Student: The target is a thioesterase domain-containing protein from Burkholderiaceae: MKLNPFIDLLGARVEVWRDGYAEIVLPVTPSLQNSGGILHGGVTAALLDSVCGLAGLFNREAGKQRVGSTLSLTLSYLEKGVGTHIVGKGYVQREGRSVFFANGEAWTDSGVLIATAQGVFSHATFAA

The starting binder is: NFWEFAAEVLKKMSKEQLERLVRRFERMLENISEYNADSEEDEDEFREDIRKFLSLAREALAQ

Co-folded model of the target and the binder:
Amino acid sequence: MKLNPFIDLLGARVEVWRDGYAEIVLPVTPSLQNSGGILHGGVTAALLDSVCGLAGLFNREAGKQRVGSTLSLTLSYLEKGVGTHIVGKGYVQREGRSVFFANGEAWTDSGVLIATAQGVFSHATFAA
Amino acid sequence: NFWEFAAEVLKKMSKEQLERLVRRFERMLENISEYNADSEEDEDEFREDIRKFLSLAREALAQ
């Protein structure tokens, strides 16, 4: 399933995807940093949005895919994004039939938590 | 239960966030055909759930 071409453009890869949980790894390249060598906050936001949505979109039935949209995303930036890669971890907090709540964490390769997110997402059933 | 959880989350949102979310739910209902379901039953279920979310968001906004 093609979830987010923008995340693919950034060089990110999905490393884990299972029911209610996902991990996306994002290599940090100079183009993603500000002039001080710190990951742009917007990149961290895109990573967290994508991993939270992905966590709730795991297809459990053959031939069906969910396509979600972000209804609300609240981020808390905690530390500077410094490292060779960032790991986004997303996990569903509560899932309803049409809407789900998910939380996210962004971690550096050295184990520093740089941001958290809380999001509300819609499911969509879609035409095959 | 999920709806009690949803109501509690909505109550913690700011008035501005709630107003934006209400408008988002309203637009989703107006454009329900964009969320093409596998069946009319799936579309009806989606509409029902969004209407309930909208109701809860409006209740939270009215506080």
């Amino acid at each position: 399933m093609k979830l987010n071409p923008f995340i693919d453009l950034l060089g990110a890869r999905v490393e884990v995807w299972r029911d209610g949980y996902a991990e996306i790894v994002l290599p940090v390249t100079p183009s993603l940093q500000n002039s001080g060598g710190i990951l742009h906050g917007g990149v961290t936001a895109a990573l967290l949005d994508s991993v939270c949505g992905l966590a709730g979109l795991f297809n459990r039935e053959a031939g069906k895919q969910r396509v979600g949209s972000t209804l609300s995303l609240t981020l808390s930036y905690l530390e500077k994004g410094v490292g060779t890669h960032i790991v986004g971890k997303g996990y569903v907090q509560r899932e309803g039939r049409s809407v789900f709540f998910a939380n996210g964490e962004a971690w550096t390769d050295s184990g520093v938590l740089i941001a958290t997110a809380q999001g509300v997402f819609s499911h969509a059933t879609f035409a095959a | 239960n999920f709806w009690e959880f949803a109501a509690e989350v909505l109550k913690k949102m700011s008035k501005e966030q709630l107003e934006r979310l209400v408008r988002r739910f309203e637009r989703m209902l107006e454009n329900i055909s964009e969320y093409n379901a596998d069946s009319e039953e799936d579309e009806d279920e989606f509409r029902e759930d969004i209407r309930k979310f909208l109701s809860l968001a409006r209740e939270a906004l009215a506080q």

Tutor: All structures and binding changes here are computed predictions, not measurements.

Student: Binder loop residues Asn36 and Ala37 only graze the target around Thr125. How would p.Asn36Pro/p.Ala37Phe fare?

Tutor: Likely better than the start, so this becomes the baseline. Both new residues rest against target Phe126. Their rings probably cover that aromatic side chain better, though neither can be credited alone.

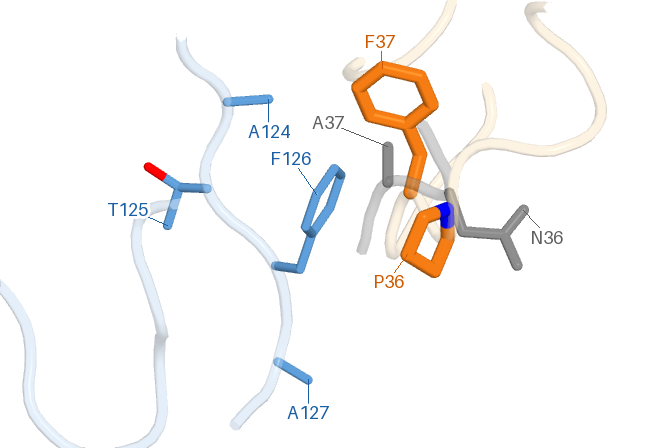
The p.Asn36Pro/p.Ala37Phe site near target Thr125 and Phe126, with old side chains gray, new ones orange and target residues blue. Only one of the repeated predictions is pictured each time, with dashes for its possible hydrogen bonds; the discussion ignores those that don't recur across predictions.

Student: Binder Val9 touches target Phe101, and loop residue Asp38 forms a salt bridge with target Lys64. Would p.Val9Glu/p.Asp38Ala make a poorer binder?

Tutor: No, a better one is predicted, and both replacements stay. Glu9 still touches Phe101. Ala38 lies against target Thr125 and Phe126, and backbone hydrogen bonds join Ala38 to Thr125 and binder Pro36 to target Ala127. Giving up the salt bridge may let the loop settle along the target's strand.

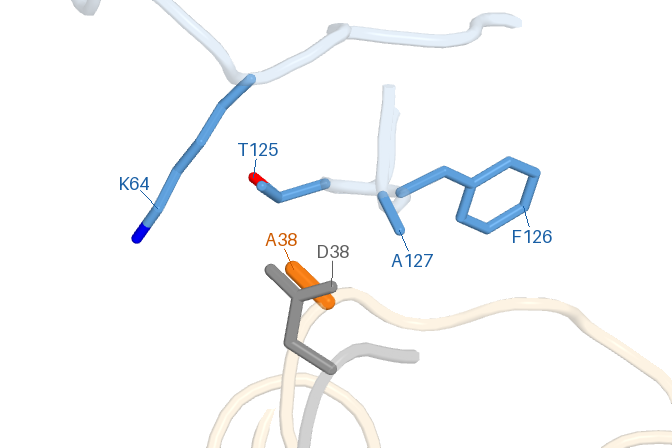
Replacement p.Asp38Ala with target Lys64, Thr125, Phe126 and Ala127.

Student: Binder Phe37 touches target Ala124 and Phe126. In helix 3, Phe46 meets target Ser98 and Ser122 through Ala124, while Asp49 bonds to target Arg97 and Ser98. What does p.Phe37Gln/p.Phe46Leu/p.Asp49Glu do to affinity?

Tutor: It sharply reduces predicted affinity. This candidate cannot be placed reliably on the target, so lost aromatic packing is only a guess.

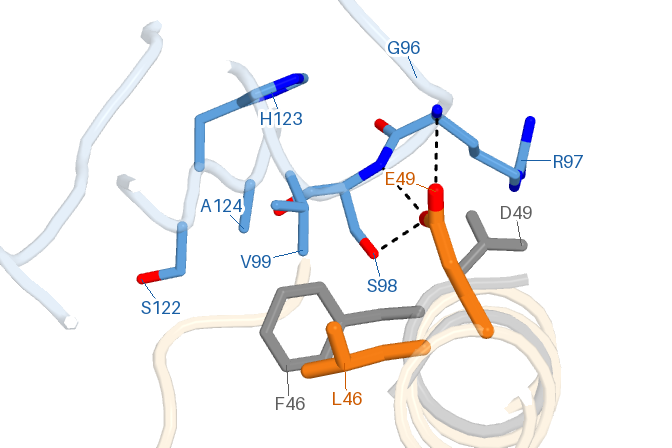
Replacements p.Phe46Leu/p.Asp49Glu near target Arg97, Ser98 and Ser122.

Student: Binder Phe5, in helix 1, touches target Gln93, Arg94 and Phe101, and Phe46 sits by target Ser122. Should I worry about p.Phe5Trp/p.Phe46Tyr?

Tutor: Yes, binding is predicted to worsen, so the baseline stands. Both rings keep their partners and Tyr46 adds a hydrogen bond to Ser122, so the contacts don't explain the decline.

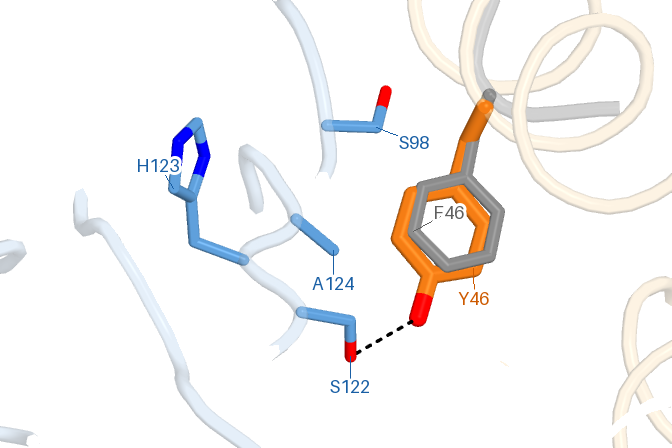
Replacement p.Phe46Tyr among target Ser98, Ser122, His123 and Ala124.

Student: Binder Ala38 pairs with target Thr125, and Phe53 in helix 3 touches target Val99, Phe101 and Val120. How would p.Ala38Asp/p.Phe53Leu fare?

Tutor: Likely far worse than the baseline. Asp38 hardly reaches the target, the loop's backbone hydrogen bonds disappear, and Leu53 keeps only Val99. Aspartate may unseat the loop, though the two effects aren't separated.

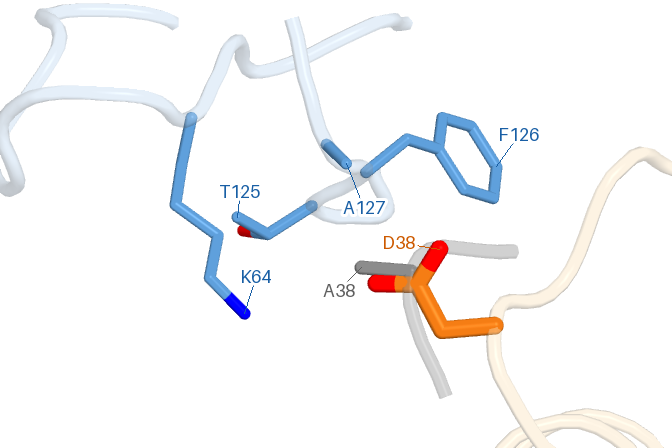
Replacement p.Ala38Asp beside target Lys64, Thr125 and Phe126.

Student: Binder Pro36 holds target Phe126 and Ala127, and Phe53 covers the target's Val99 patch. Suppose p.Pro36Trp/p.Phe53Ile were present. Would the binder be poorer?

Tutor: Yes, it is expected to be. Trp36 only brushes Phe126 and loses the Ala127 bond, while Ile53 misses target Val120. Neighboring loop contacts also go, suggesting that proline's rigidity organizes them.

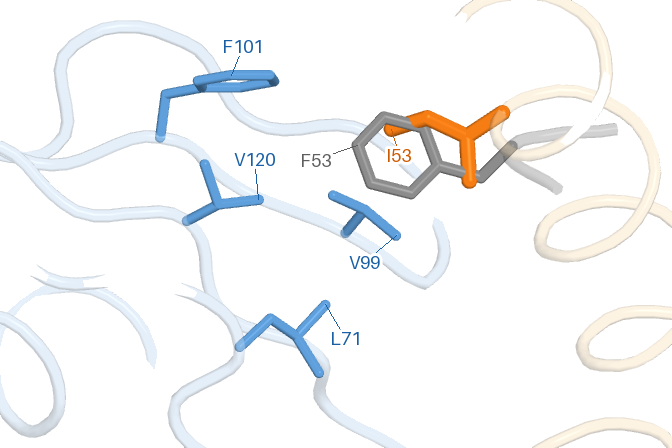
Replacement p.Phe53Ile with target Val99, Phe101 and Val120.

Student: Binder Phe5 lies on target Gln93, Arg94 and Phe101, while loop residue Met13 skims target Ser72 and Val120. What does p.Phe5Glu/p.Met13Ala do to affinity?

Tutor: It greatly lowers computed affinity. Ala13 has no lasting contact, and Glu5 keeps only Arg94. Binder Glu5 and Glu9 both form salt bridges to that arginine, which apparently cannot make up for the lost packing.

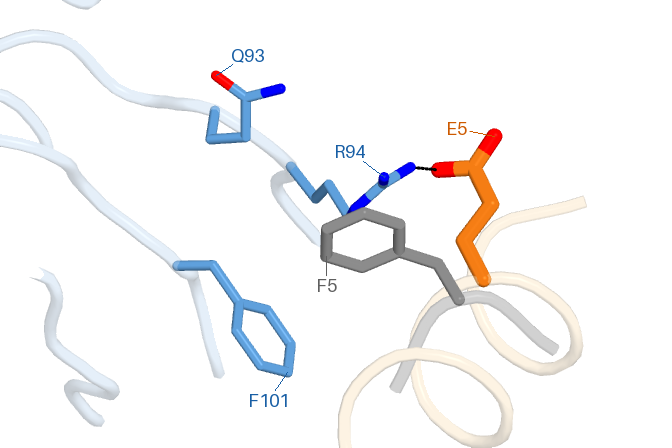
Replacement p.Phe5Glu near target Gln93, Arg94 and Phe101.

Student: Binder Phe37 contacts target Ala124 and Phe126, and Glu45 in helix 3 forms a salt bridge with target Arg97. Is p.Phe37Leu/p.Glu45Val cause for concern?

Tutor: Yes, binding is predicted to worsen greatly. Leu37 loses Ala124, other loop contacts fall away, and Val45 touches Arg97 without pairing charges. The loop may need a flat ring to brace it.

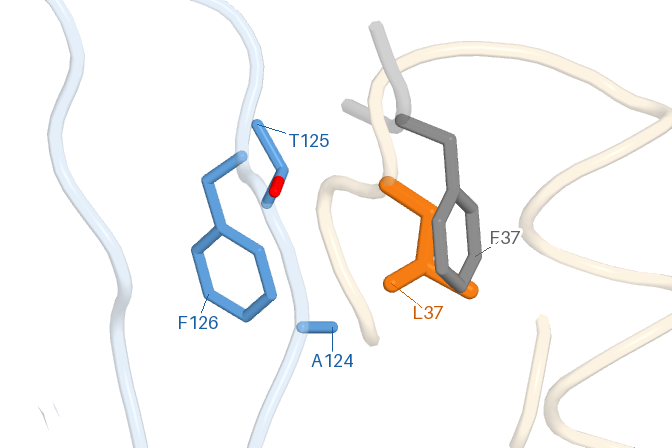
Replacement p.Phe37Leu beside target Ala124, Thr125 and Phe126.

Student: Binder Phe37 and Ala38 together cover target Ala124 through Phe126. How would p.Phe37His/p.Ala38Gly compare?

Tutor: Likely far worse. His37 makes no stable contact, Gly38 only grazes Phe126, and the backbone pairing goes, although binder Pro36 reaches target Val67. A more polar ring and a more flexible backbone probably loosen the loop.

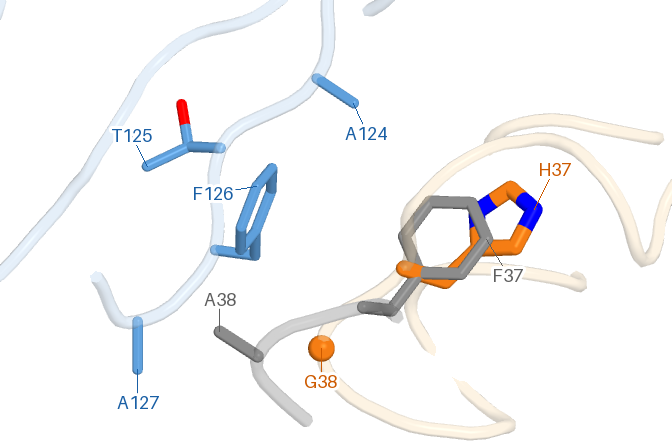
Replacements p.Phe37His/p.Ala38Gly with target Ala124 through Ala127.

Student: Binder Ala6, in helix 1, and Phe53 both touch target Phe101, and Ala38 sits on target Thr125. Would p.Ala6Lys/p.Ala38Lys/p.Phe53Val give a poorer binder?

Tutor: Yes, a much poorer one is predicted, with no trustworthy bound arrangement. Long, charged lysines may not fit where alanines do, but there are no contacts to confirm that.

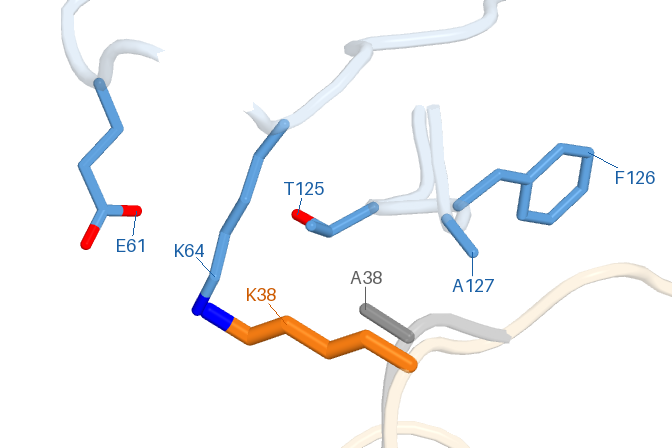
Replacement p.Ala38Lys overlaid on the baseline's pose, near target Glu61, Lys64 and Thr125.

Student: Binder Phe25, in helix 2, touches target Leu71, while Phe5 and Phe46 sit by target Arg94 and Ser122, respectively. What does p.Phe5Trp/p.Phe25Leu/p.Phe46Tyr do to affinity?

Tutor: It raises predicted affinity greatly, and all three enter the baseline. Each keeps its partners, Tyr46 hydrogen-bonds to Ser122, and binder Phe53 now reaches Leu71. The other two replacements fare worse without Leu25, so leucine makes the difference in this combination, perhaps by letting the helices settle around Leu71.

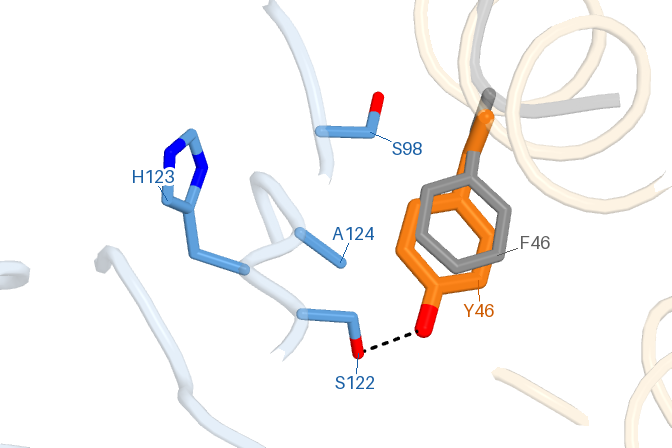
Replacement p.Phe46Tyr with target Ser98 and Ser122 through Ala124.

Student: Binder Arg24, in helix 2, touches target Leu71 and hydrogen-bonds to target Thr70's backbone. Asp42, in helix 3, touches target Thr125. Should p.Arg24Thr/p.Asp42Ala worry me?

Tutor: No, modelled binding stays about the same, and the baseline is kept. Thr24 retains Leu71 without the hydrogen bond, and Ala42 scarcely meets Thr125, so the lost contacts seem dispensable.

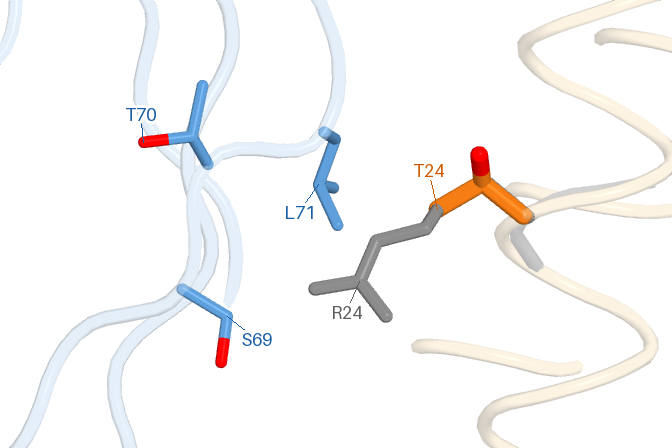
Replacement p.Arg24Thr near target Ser69, Thr70 and Leu71.

Student: Binder Glu9 rests on target Phe101, and Glu45 pairs with target Arg97. How would p.Glu9Met/p.Glu45Trp fare?

Tutor: Likely on par with the baseline, which stays. Both keep their neighbors, and binder Ala38 gains contact with target Lys64. The salt bridge from position 45 appears optional, unless the new packing offsets its loss.

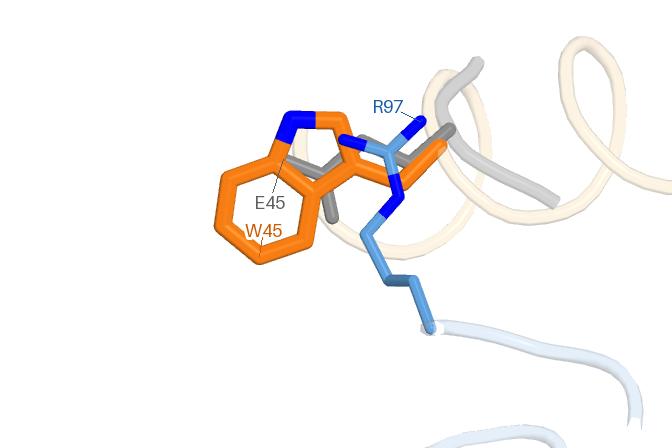
Replacement p.Glu45Trp beside target Arg97.

Student: In binder helix 2, Gln17 hydrogen-bonds to target Thr74 and Leu25 touches target Leu71. Loop residue Tyr35 meets target Phe126. Would p.Gln17Ile/p.Leu25Tyr/p.Tyr35Trp make the binder poorer?

Tutor: Yes, far poorer in the prediction. Trp35 adds target Ala124 and Tyr25 bonds to target Thr70's backbone, but Ile17 has no steady partner, and binder Leu21, Arg24 and Met28 all lose Leu71. The bulky tyrosine may pry helix 2 away, though it isn't tested alone.

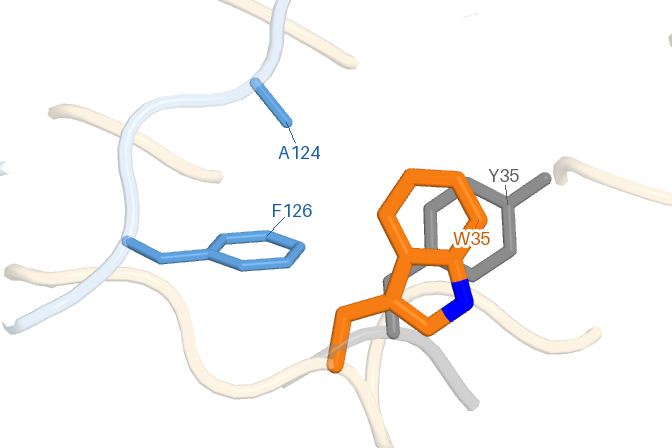
Replacement p.Tyr35Trp with target Ala124 and Phe126.

Student: With binder Arg24 on target Thr70 and Leu71, and Asp42 on target Thr125, what does p.Arg24Lys/p.Asp42Leu do to affinity?

Tutor: It leaves predicted affinity about level, so neither is adopted. Lys24 touches Leu71 and Leu42 touches Thr125. Again, the Thr70 hydrogen bond seems unnecessary.

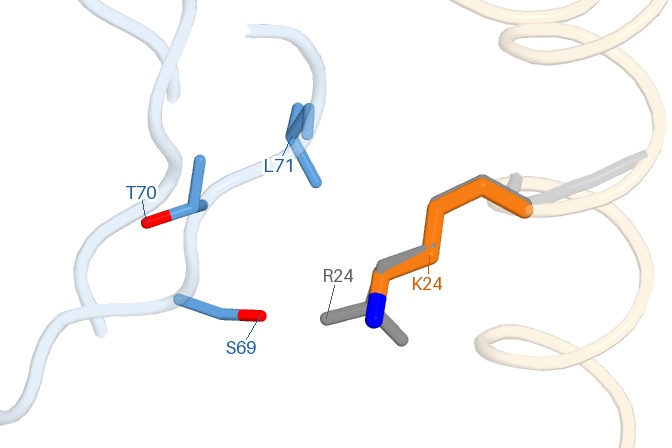
Replacement p.Arg24Lys near target Thr70 and Leu71.

Student: Binder Trp5 touches target Gln93, Arg94 and Phe101, and Phe53 spans target Leu71, Val99, Phe101 and Val120. Should I worry about p.Trp5Tyr/p.Phe53Leu?

Tutor: No, computed binding is about unchanged, and the baseline stays. Tyr5 loses Gln93, Leu53 keeps only Val99, and binder Asp49 gains a hydrogen bond to target Ser98's backbone. Tolerance of Leu53 here points toward Asp38 as the trouble in their shared candidate, although the baselines differ.

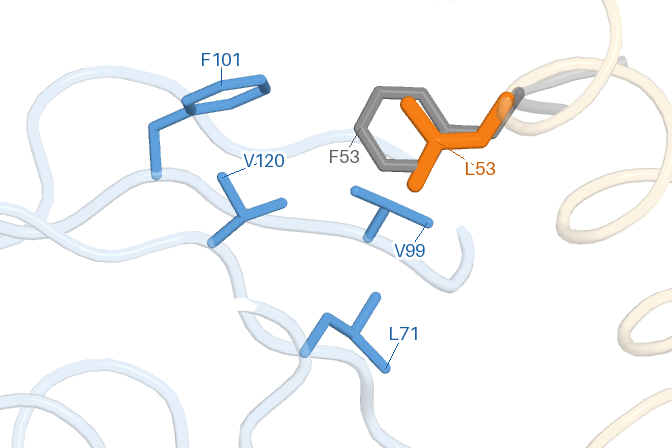
Replacement p.Phe53Leu among target Leu71, Val99, Phe101 and Val120.

Student: Which design is best overall?

Tutor: The one carrying p.Phe5Trp/p.Val9Glu/p.Phe25Leu/p.Asn36Pro/p.Ala37Phe/p.Asp38Ala/p.Phe46Tyr. It has a confidently modelled interface and is predicted to bind far better than the start: NFWEWAAEELKKMSKEQLERLVRRLERMLENISEYPFASEEDEDEYREDIRKFLSLAREALAQ

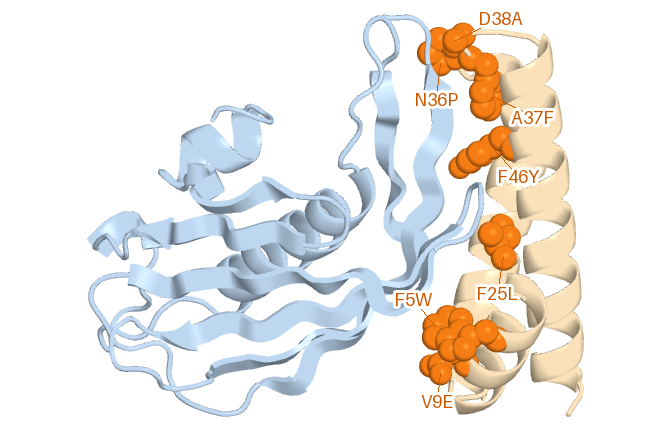
The final complex, with the target pale blue, the binder pale orange and side chains changed from the start as orange spheres.

Student: What does this target want from a binder?

Tutor: The predictions favor a binder loop of rigid Pro36, aromatic Phe37 and small Ala38, lying along target Ala124 through Ala127 and pairing backbone to backbone. They also favor an aromatic residue at binder position 5 against target Arg94 and Phe101, and Leu25 on target Leu71, in combination with Trp5 and Tyr46. Binder Phe2 and Phe53 cover target Val99 and Phe101, while binder Glu48 and Asp49 pair with target Arg97, though none of these is tested alone.

Binder positions 9, 24, 42 and 45 appear more forgiving, and 53 can accept leucine in at least one setting. The predictions argue against charge or glycine at 38, replacing Pro36 or Phe37, glutamate at 5 and bulky rings at 25, though each warning rests on combined replacements. They do not reward a new hydrogen bond or salt bridge that comes at the cost of packing.